Researcher: The surface in question is a helical stretch and its neighbouring loops on a peptidoglycan binding-like domain-containing protein. The binder is a nanobody, with residues numbered sequentially along each chain.

The target sequence is: MLSLGDSGPEVSELQSRLLRIPDVYAGGSVNGQYDQSLASAVARFQLWYGIRGDEDGVYGDDTRRDLESRTRDLESGT

The starting nanobody is: QVQLVESGGGVVQPGRSLRLSCAASGFTNDNNEEGWYRQAPGKQRELVAYINSDGSFTRYADSVKGRFTISRDNSKNTMYLQMNSLKPEDTAVYYCARLDPSPNFRTYWGQGTQVTVSS

Predicted starting complex, target first:
Amino acid sequence: MLSLGDSGPEVSELQSRLLRIPDVYAGGSVNGQYDQSLASAVARFQLWYGIRGDEDGVYGDDTRRDLESRTRDLESGT
Amino acid sequence: QVQLVESGGGVVQPGRSLRLSCAASGFTNDNNEEGWYRQAPGKQRELVAYINSDGSFTRYADSVKGRFTISRDNSKNTMYLQMNSLKPEDTAVYYCARLDPSPNFRTYWGQGTQVTVSS
């Protein structure tokens, strides 16, 4: 589970995956910082795709599962 | 006190149009994203349409593309859903939702307005 204030390589992976989803993280960057912009993009993803099991703006298990399923090609390095 | 109030629902024949409104009050942040959702009996709530804070980006469910149009008037704090070519499968309770990213990320929901499309 990742949330506002977290940092590190798991945050960078989240950012990279969100950038692959059209328009959800426009103007975002892969800097490893779970800031307000990232939390907003996570909440937007949850709203768009009907994720119900996680708190708004929190990258929990349901959000991760859905995002990874949409971006699994990234696991091979592009 | 924050509030979203839907209006414009009703009973119409297939092929007709309705326009829903969602009036927002009590919000102090103008950087809000909004959407319309619907829930038919026995089904999960689903996204119908989404609009960003300045209206420059919209997104629609495949089932309503080309028939429904979301818009907003920020001077009136009101969001709209124009529903054309209505079908019986559009029958549902329609909710407006607002994502407020500040100070804590929260999604606010209205009470819902019933739309019934029947011949």

Modeller: All structures and binding outcomes here are computed predictions, not laboratory measurements. Each step mutates the baseline, meaning the best design so far. The starting nanobody has no reliable placement on the target.

Researcher: Does tyrosine in place of Phe57, in CDR2, make it a better binder?

Modeller: Yes, it is predicted to. The nanobody now settles into position, with Tyr57 lying against target Asp23 and Trp48 and hydrogen bonding to Asp23. Tyrosine keeps the aromatic ring and adds a hydroxyl, which plausibly anchors it to the carboxylate. This becomes the baseline.

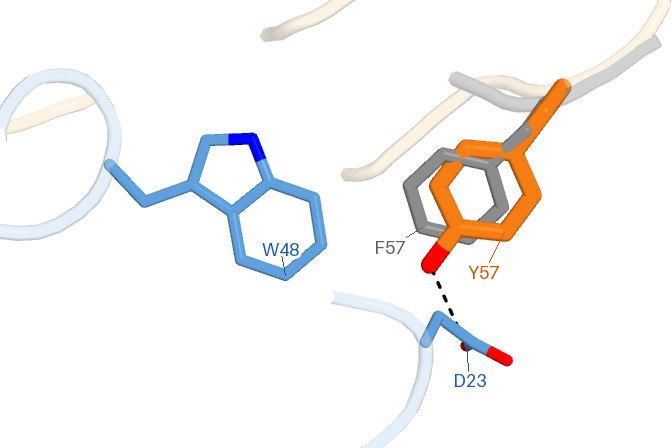
Tyrosine (orange) in place of Phe57 (gray), with target Asp23 and Trp48 in blue. Throughout, dashed lines are the polar contacts of just the one model drawn; the text goes by what most predictions agree on, which may be fewer bonds.

Researcher: Is valine in place of Arg59 in CDR2, with glutamine in place of Ser102 in CDR3, an improvement?

Modeller: No, a large predicted regression, so the baseline stays. Arg59 rests on target Trp48 and hydrogen bonds to target Tyr49, while Ser102 only grazes target Gln36. The variant cannot be placed reliably. Arg59 has more to lose, but the two effects are not separated.

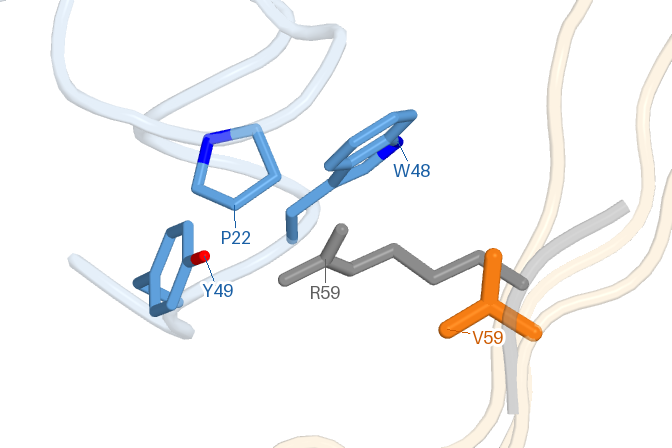
Valine in place of Arg59, with target Pro22, Trp48 and Tyr49.

Researcher: Does leucine in place of Pro101, in CDR3, damage the interface?

Modeller: No, predicted binding benefits greatly, and the leucine is kept. Proline has no consistent contact, whereas leucine sits against target Ser40. Binder Tyr50 also gains contact with target Arg44, and binder Ser102 with target Gln36. The cause could be the new side chain or release from proline's backbone constraint.

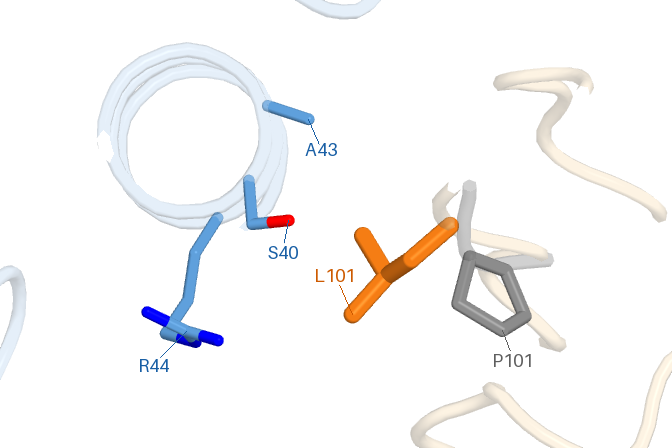
Leucine in place of Pro101, with target Ser40, Ala43 and Arg44.

Researcher: Is glycine in place of Ser102 likely to be harmful?

Modeller: No, it is predicted to be neutral, and the baseline stands. Serine lies against target Gln36 and hydrogen bonds to it; glycine hardly reaches it. Binder Phe105 picks up contact with Gln36, which may compensate.

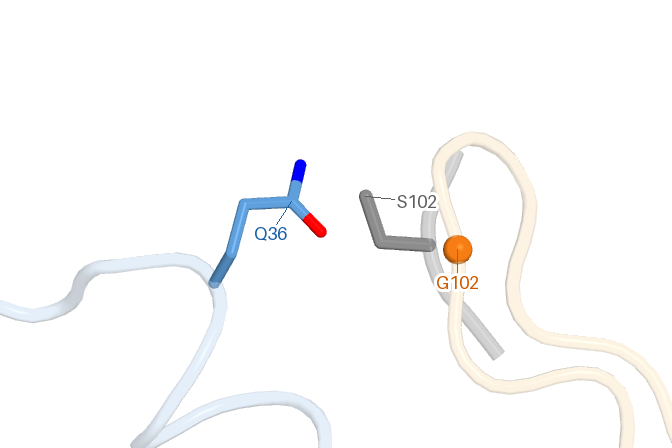
Glycine in place of Ser102, with target Gln36.

Researcher: Is binding better with serine in place of Arg59 and, in CDR3, aspartate in place of Thr107?

Modeller: No, it is modelled as far worse, and neither is kept. Ser59 gives up arginine's contacts with target Trp48 and Tyr49. Asp107 retains the backbone hydrogen bond to target Asp56 and gains a salt bridge with target Arg52, but loses threonine's other hydrogen bond and brings negative charge beside Asp56. Either the lost contacts or the repulsion could be responsible.

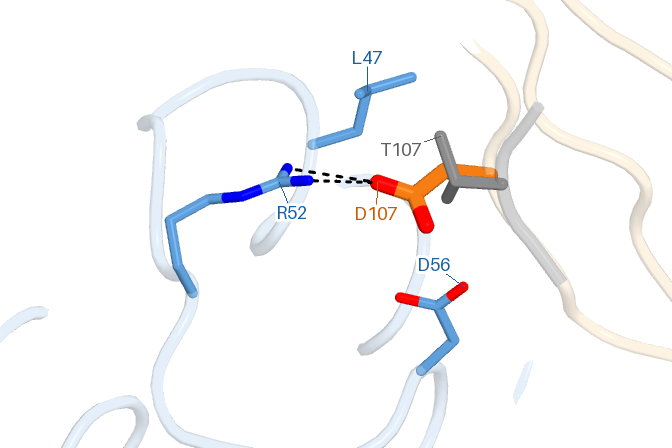
Aspartate in place of Thr107, with target Leu47, Arg52 and Asp56.

Researcher: Is serine in place of Leu101 a gain-of-affinity mutation?

Modeller: No, predicted affinity is about the same, so leucine stays. Serine trades packing against target Ser40 for a hydrogen bond to it. Binder Phe105 gains contact with target Gln36, while binder Trp109 loses target Leu47. Since a small polar residue serves as well, leucine's earlier gain probably owes much to removing proline.

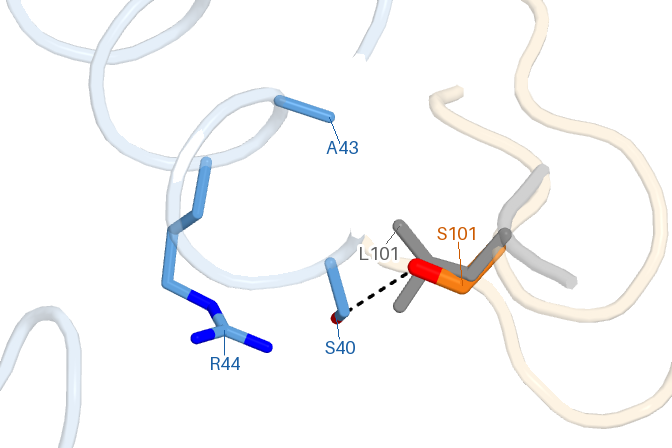
Serine in place of Leu101, with target Ser40, Ala43 and Arg44.

Researcher: Do tryptophan in place of Tyr50 in CDR2 and isoleucine in place of Phe105 in CDR3 make a better binder?

Modeller: Yes, by prediction, and both enter the baseline. Trp50 keeps tyrosine's contacts with target Leu47 and Trp48 but not Arg44. Ile105 keeps target Ala39 and Asp56 but not Ser40. Binder Thr107 gains contact with Leu47, while binder Arg59 and Ser102 lose their hydrogen bonds to target Tyr49 and Gln36. The broader ring may suit that hydrophobic patch, but the contacts give no clear explanation, and neither mutation can take sole credit.

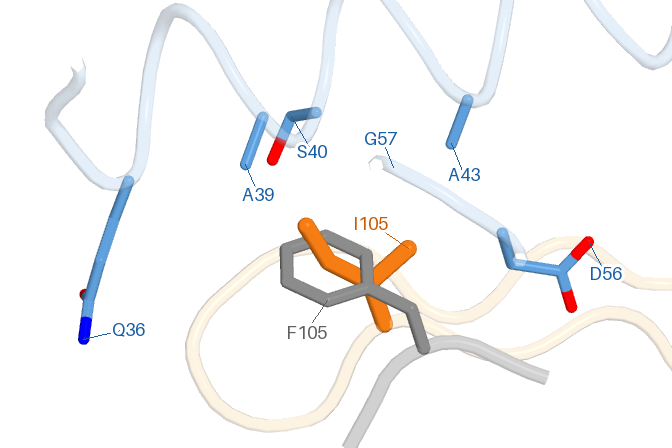
Isoleucine in place of Phe105, with target residues including Ala39, Ser40 and Asp56.

Researcher: Does leucine in place of Ile105 represent an improvement?

Modeller: No, computed binding is neither better nor worse, and isoleucine remains. Both touch target Ala39, with leucine exchanging target Asp56 for Ala43. This spot seems to accept either branching pattern.

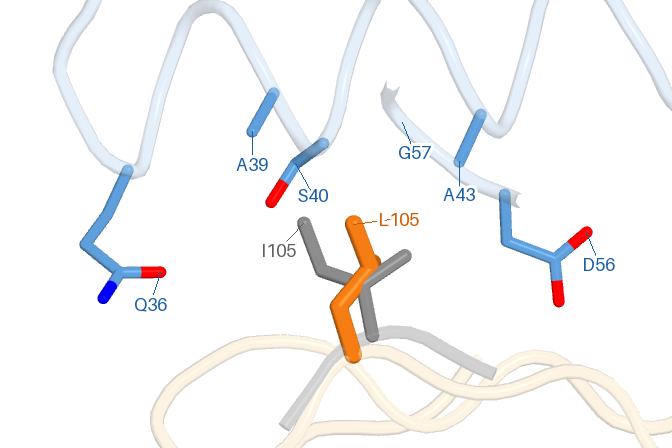
Leucine in place of Ile105, with target residues including Ala39, Ala43 and Asp56.

Researcher: Can you tell me whether tyrosine in place of Leu101 damages the interface?

Modeller: Yes, binding is expected to suffer, so leucine stays. Tyrosine preserves the contact with target Ser40 and even adds a hydrogen bond to target Arg44, so the contacts do not explain the loss. Perhaps the ring is too bulky where leucine and serine fit.

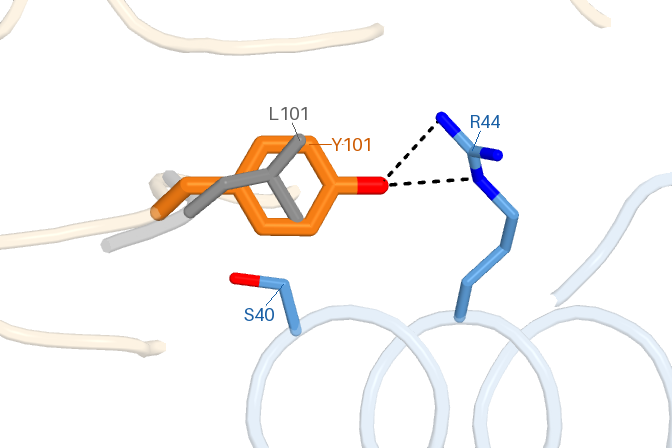
Tyrosine in place of Leu101, with target Ser40 and Arg44.

Researcher: Is asparagine in place of Tyr57, together with leucine in place of Ile105, likely to be harmful?

Modeller: Yes, the prediction is worse, and the pair is dropped. Asn57 loses tyrosine's hold on target Asp23 and Trp48. Leu105 meets target Ala39, Ser40 and Ala43, leaving Asp56. Because that leucine alone is neutral, the loss points to Asn57, probably too short to do the tyrosine's job.

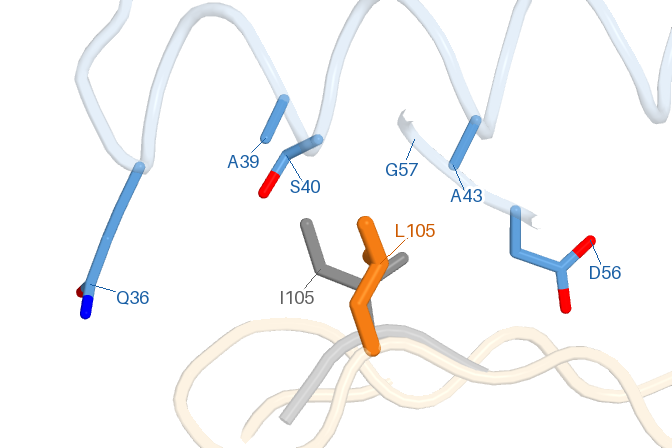
Leucine in place of Ile105, with target residues including Ala39, Ser40 and Ala43.

Researcher: Is binding better after leucine in place of Pro103 and proline in place of Arg106, both in CDR3?

Modeller: No, it is predicted to be far worse, leaving the baseline unchanged. Old and new residues alike only skim the target, position 103 at Gln36 and position 106 at Asp56, with leucine also brushing target Leu4. The losses lie elsewhere: binder Tyr37, Leu99 and Ser102 lose packing against target Leu47, Arg44 and Gln36, respectively. Removing one proline and adding another may reshape the loop.

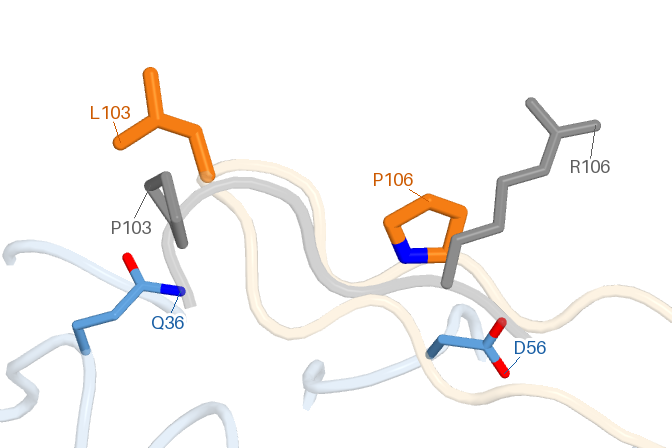
Leucine in place of Pro103 and proline in place of Arg106, with target Gln36 and Asp56.

Researcher: Do phenylalanine in place of Ile105 and glutamine in place of Arg106 raise affinity?

Modeller: No, they reduce predicted affinity, and neither is kept. Phe105 holds target Ala39 and exchanges Asp56 for Ser40. Gln106, like arginine, scarcely meets target Asp56. Binder Arg45 no longer sits near the like charge of target Arg52, which should help if anything. Losing a positive charge near Asp56 might matter, but the cause is unresolved.

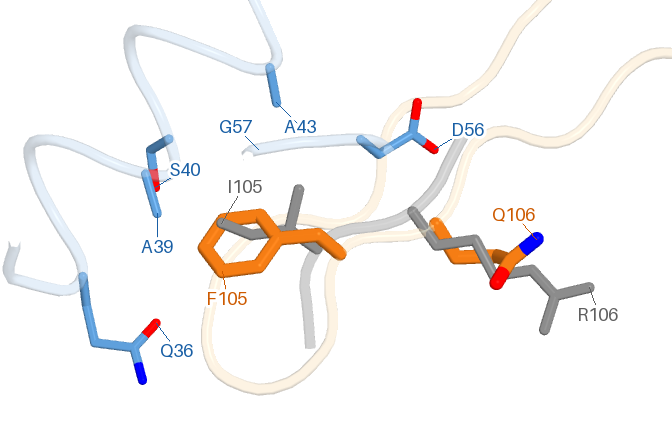
Phenylalanine in place of Ile105 and glutamine in place of Arg106, with target residues including Ala39, Ser40 and Asp56.

Researcher: Does tyrosine in place of Leu99, in CDR3, make a better binder?

Modeller: No, a far worse one in the prediction, so leucine stays. Leu99 nestles against target Ala43, Arg44 and Leu47, and with tyrosine the nanobody has no dependable placement. The likely reason is that a long, rigid ring cannot fit this close to the helix.

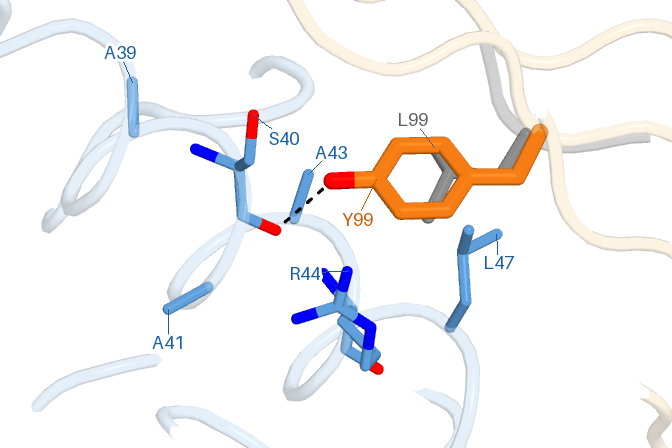
Tyrosine in place of Leu99, with target residues including Ala43, Arg44 and Leu47.

Researcher: Is tyrosine in place of Ile105 an improvement?

Modeller: No, modelled binding is about level, and the baseline holds. Tyrosine keeps target Ala39 and Asp56, adds Ser40, and hydrogen bonds to the backbone and side chain of target Gln36. Binder Ser102 also regains its bond to Gln36. These bonds may only repay the cost of taking polar groups out of water.

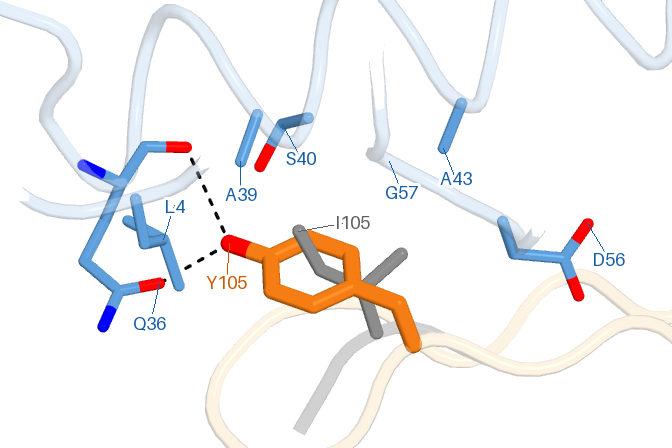
Tyrosine in place of Ile105, with target residues including Gln36, Ala39, Ser40 and Asp56.

Researcher: Do leucine in place of Pro103 and isoleucine in place of Thr107 damage the interface?

Modeller: Yes, predicted binding suffers badly, and both are discarded. Leu103 makes a backbone hydrogen bond to target Gln36, which proline only grazes. Ile107 keeps threonine's contact with target Leu47 and backbone bond to target Asp56, and also presses against Asp56. Binder Ser102 trades packing for a backbone bond at Gln36, while binder Leu99 loses target Ala43 and binder Ile105 loses Asp56. The loop may be shifting. Both pairs that replace Pro103 fare badly, though neither isolates it.

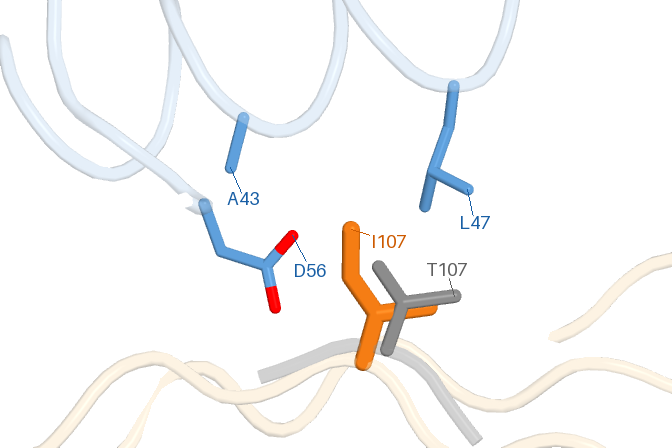
Isoleucine in place of Thr107, with target Ala43, Leu47 and Asp56.

Researcher: Is isoleucine in place of Leu101 likely to be harmful?

Modeller: No, it is expected to be neutral, and leucine remains. Packing against target Ser40 gives way to a backbone hydrogen bond to target Gln36, again suggesting that leucine's particular contact is dispensable.

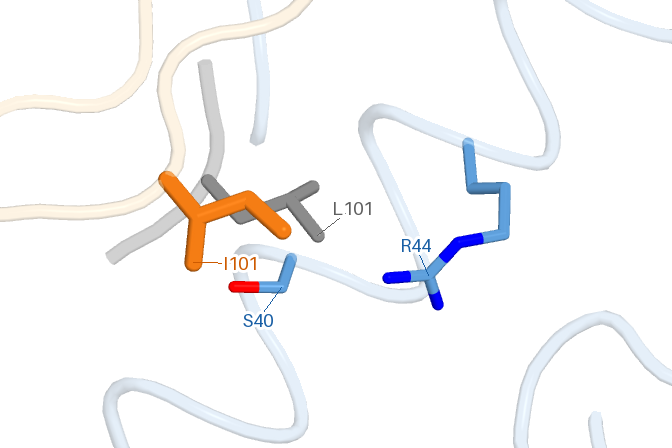
Isoleucine in place of Leu101, with target Ser40 and Arg44.

Researcher: Which design comes out best overall?

Modeller: The one carrying Trp50, Tyr57, Leu101 and Ile105. It is predicted to bind far better than the start, with moderate confidence in its interface.

Its sequence is: QVQLVESGGGVVQPGRSLRLSCAASGFTNDNNEEGWYRQAPGKQRELVAWINSDGSYTRYADSVKGRFTISRDNSKNTMYLQMNSLKPEDTAVYYCARLDLSPNIRTYWGQGTQVTVSS

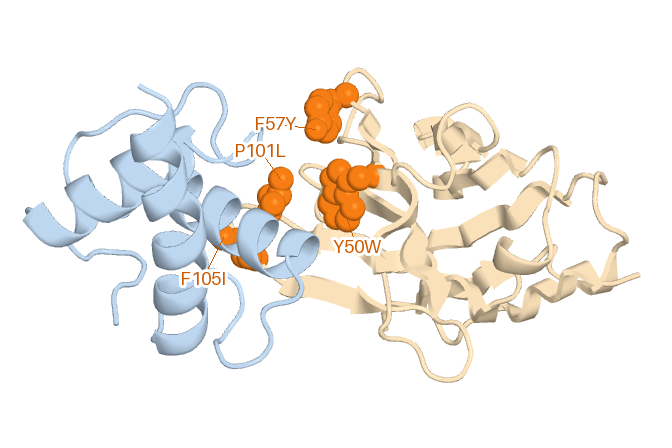
The whole final complex, with the target pale blue, the binder pale orange and the side chains that differ from the start as orange spheres.

Researcher: What does this target want from a binder?

Modeller: The predictions favor covering the target's Leu47 and Trp48. Binder Trp50 spans both, Tyr57 and Arg59 meet Trp48, and Leu99, Thr107 and framework Tyr37 and Trp109 gather at Leu47. Polar contacts accompany these: binder Tyr57 bonds to target Asp23, the Thr107 backbone to target Asp56, and CDR1 Glu33 forms a salt bridge with target Arg44.

On the binder, the clearest preferences are a hydroxyl-bearing ring at 57, leucine over tyrosine at 99, and leucine, isoleucine or serine at 101, avoiding proline and tyrosine there. Position 105 accepts isoleucine, leucine or tyrosine, and 102 tolerates glycine.

More tentatively, since the evidence comes from paired mutations, the predictions favor keeping binder Arg59, Pro103, Arg106 and Thr107, and avoiding a new CDR3 proline or negative charge beside target Asp56. They do not reliably reward extra hydrogen bonds, so preserving the fit against the helix appears to come first.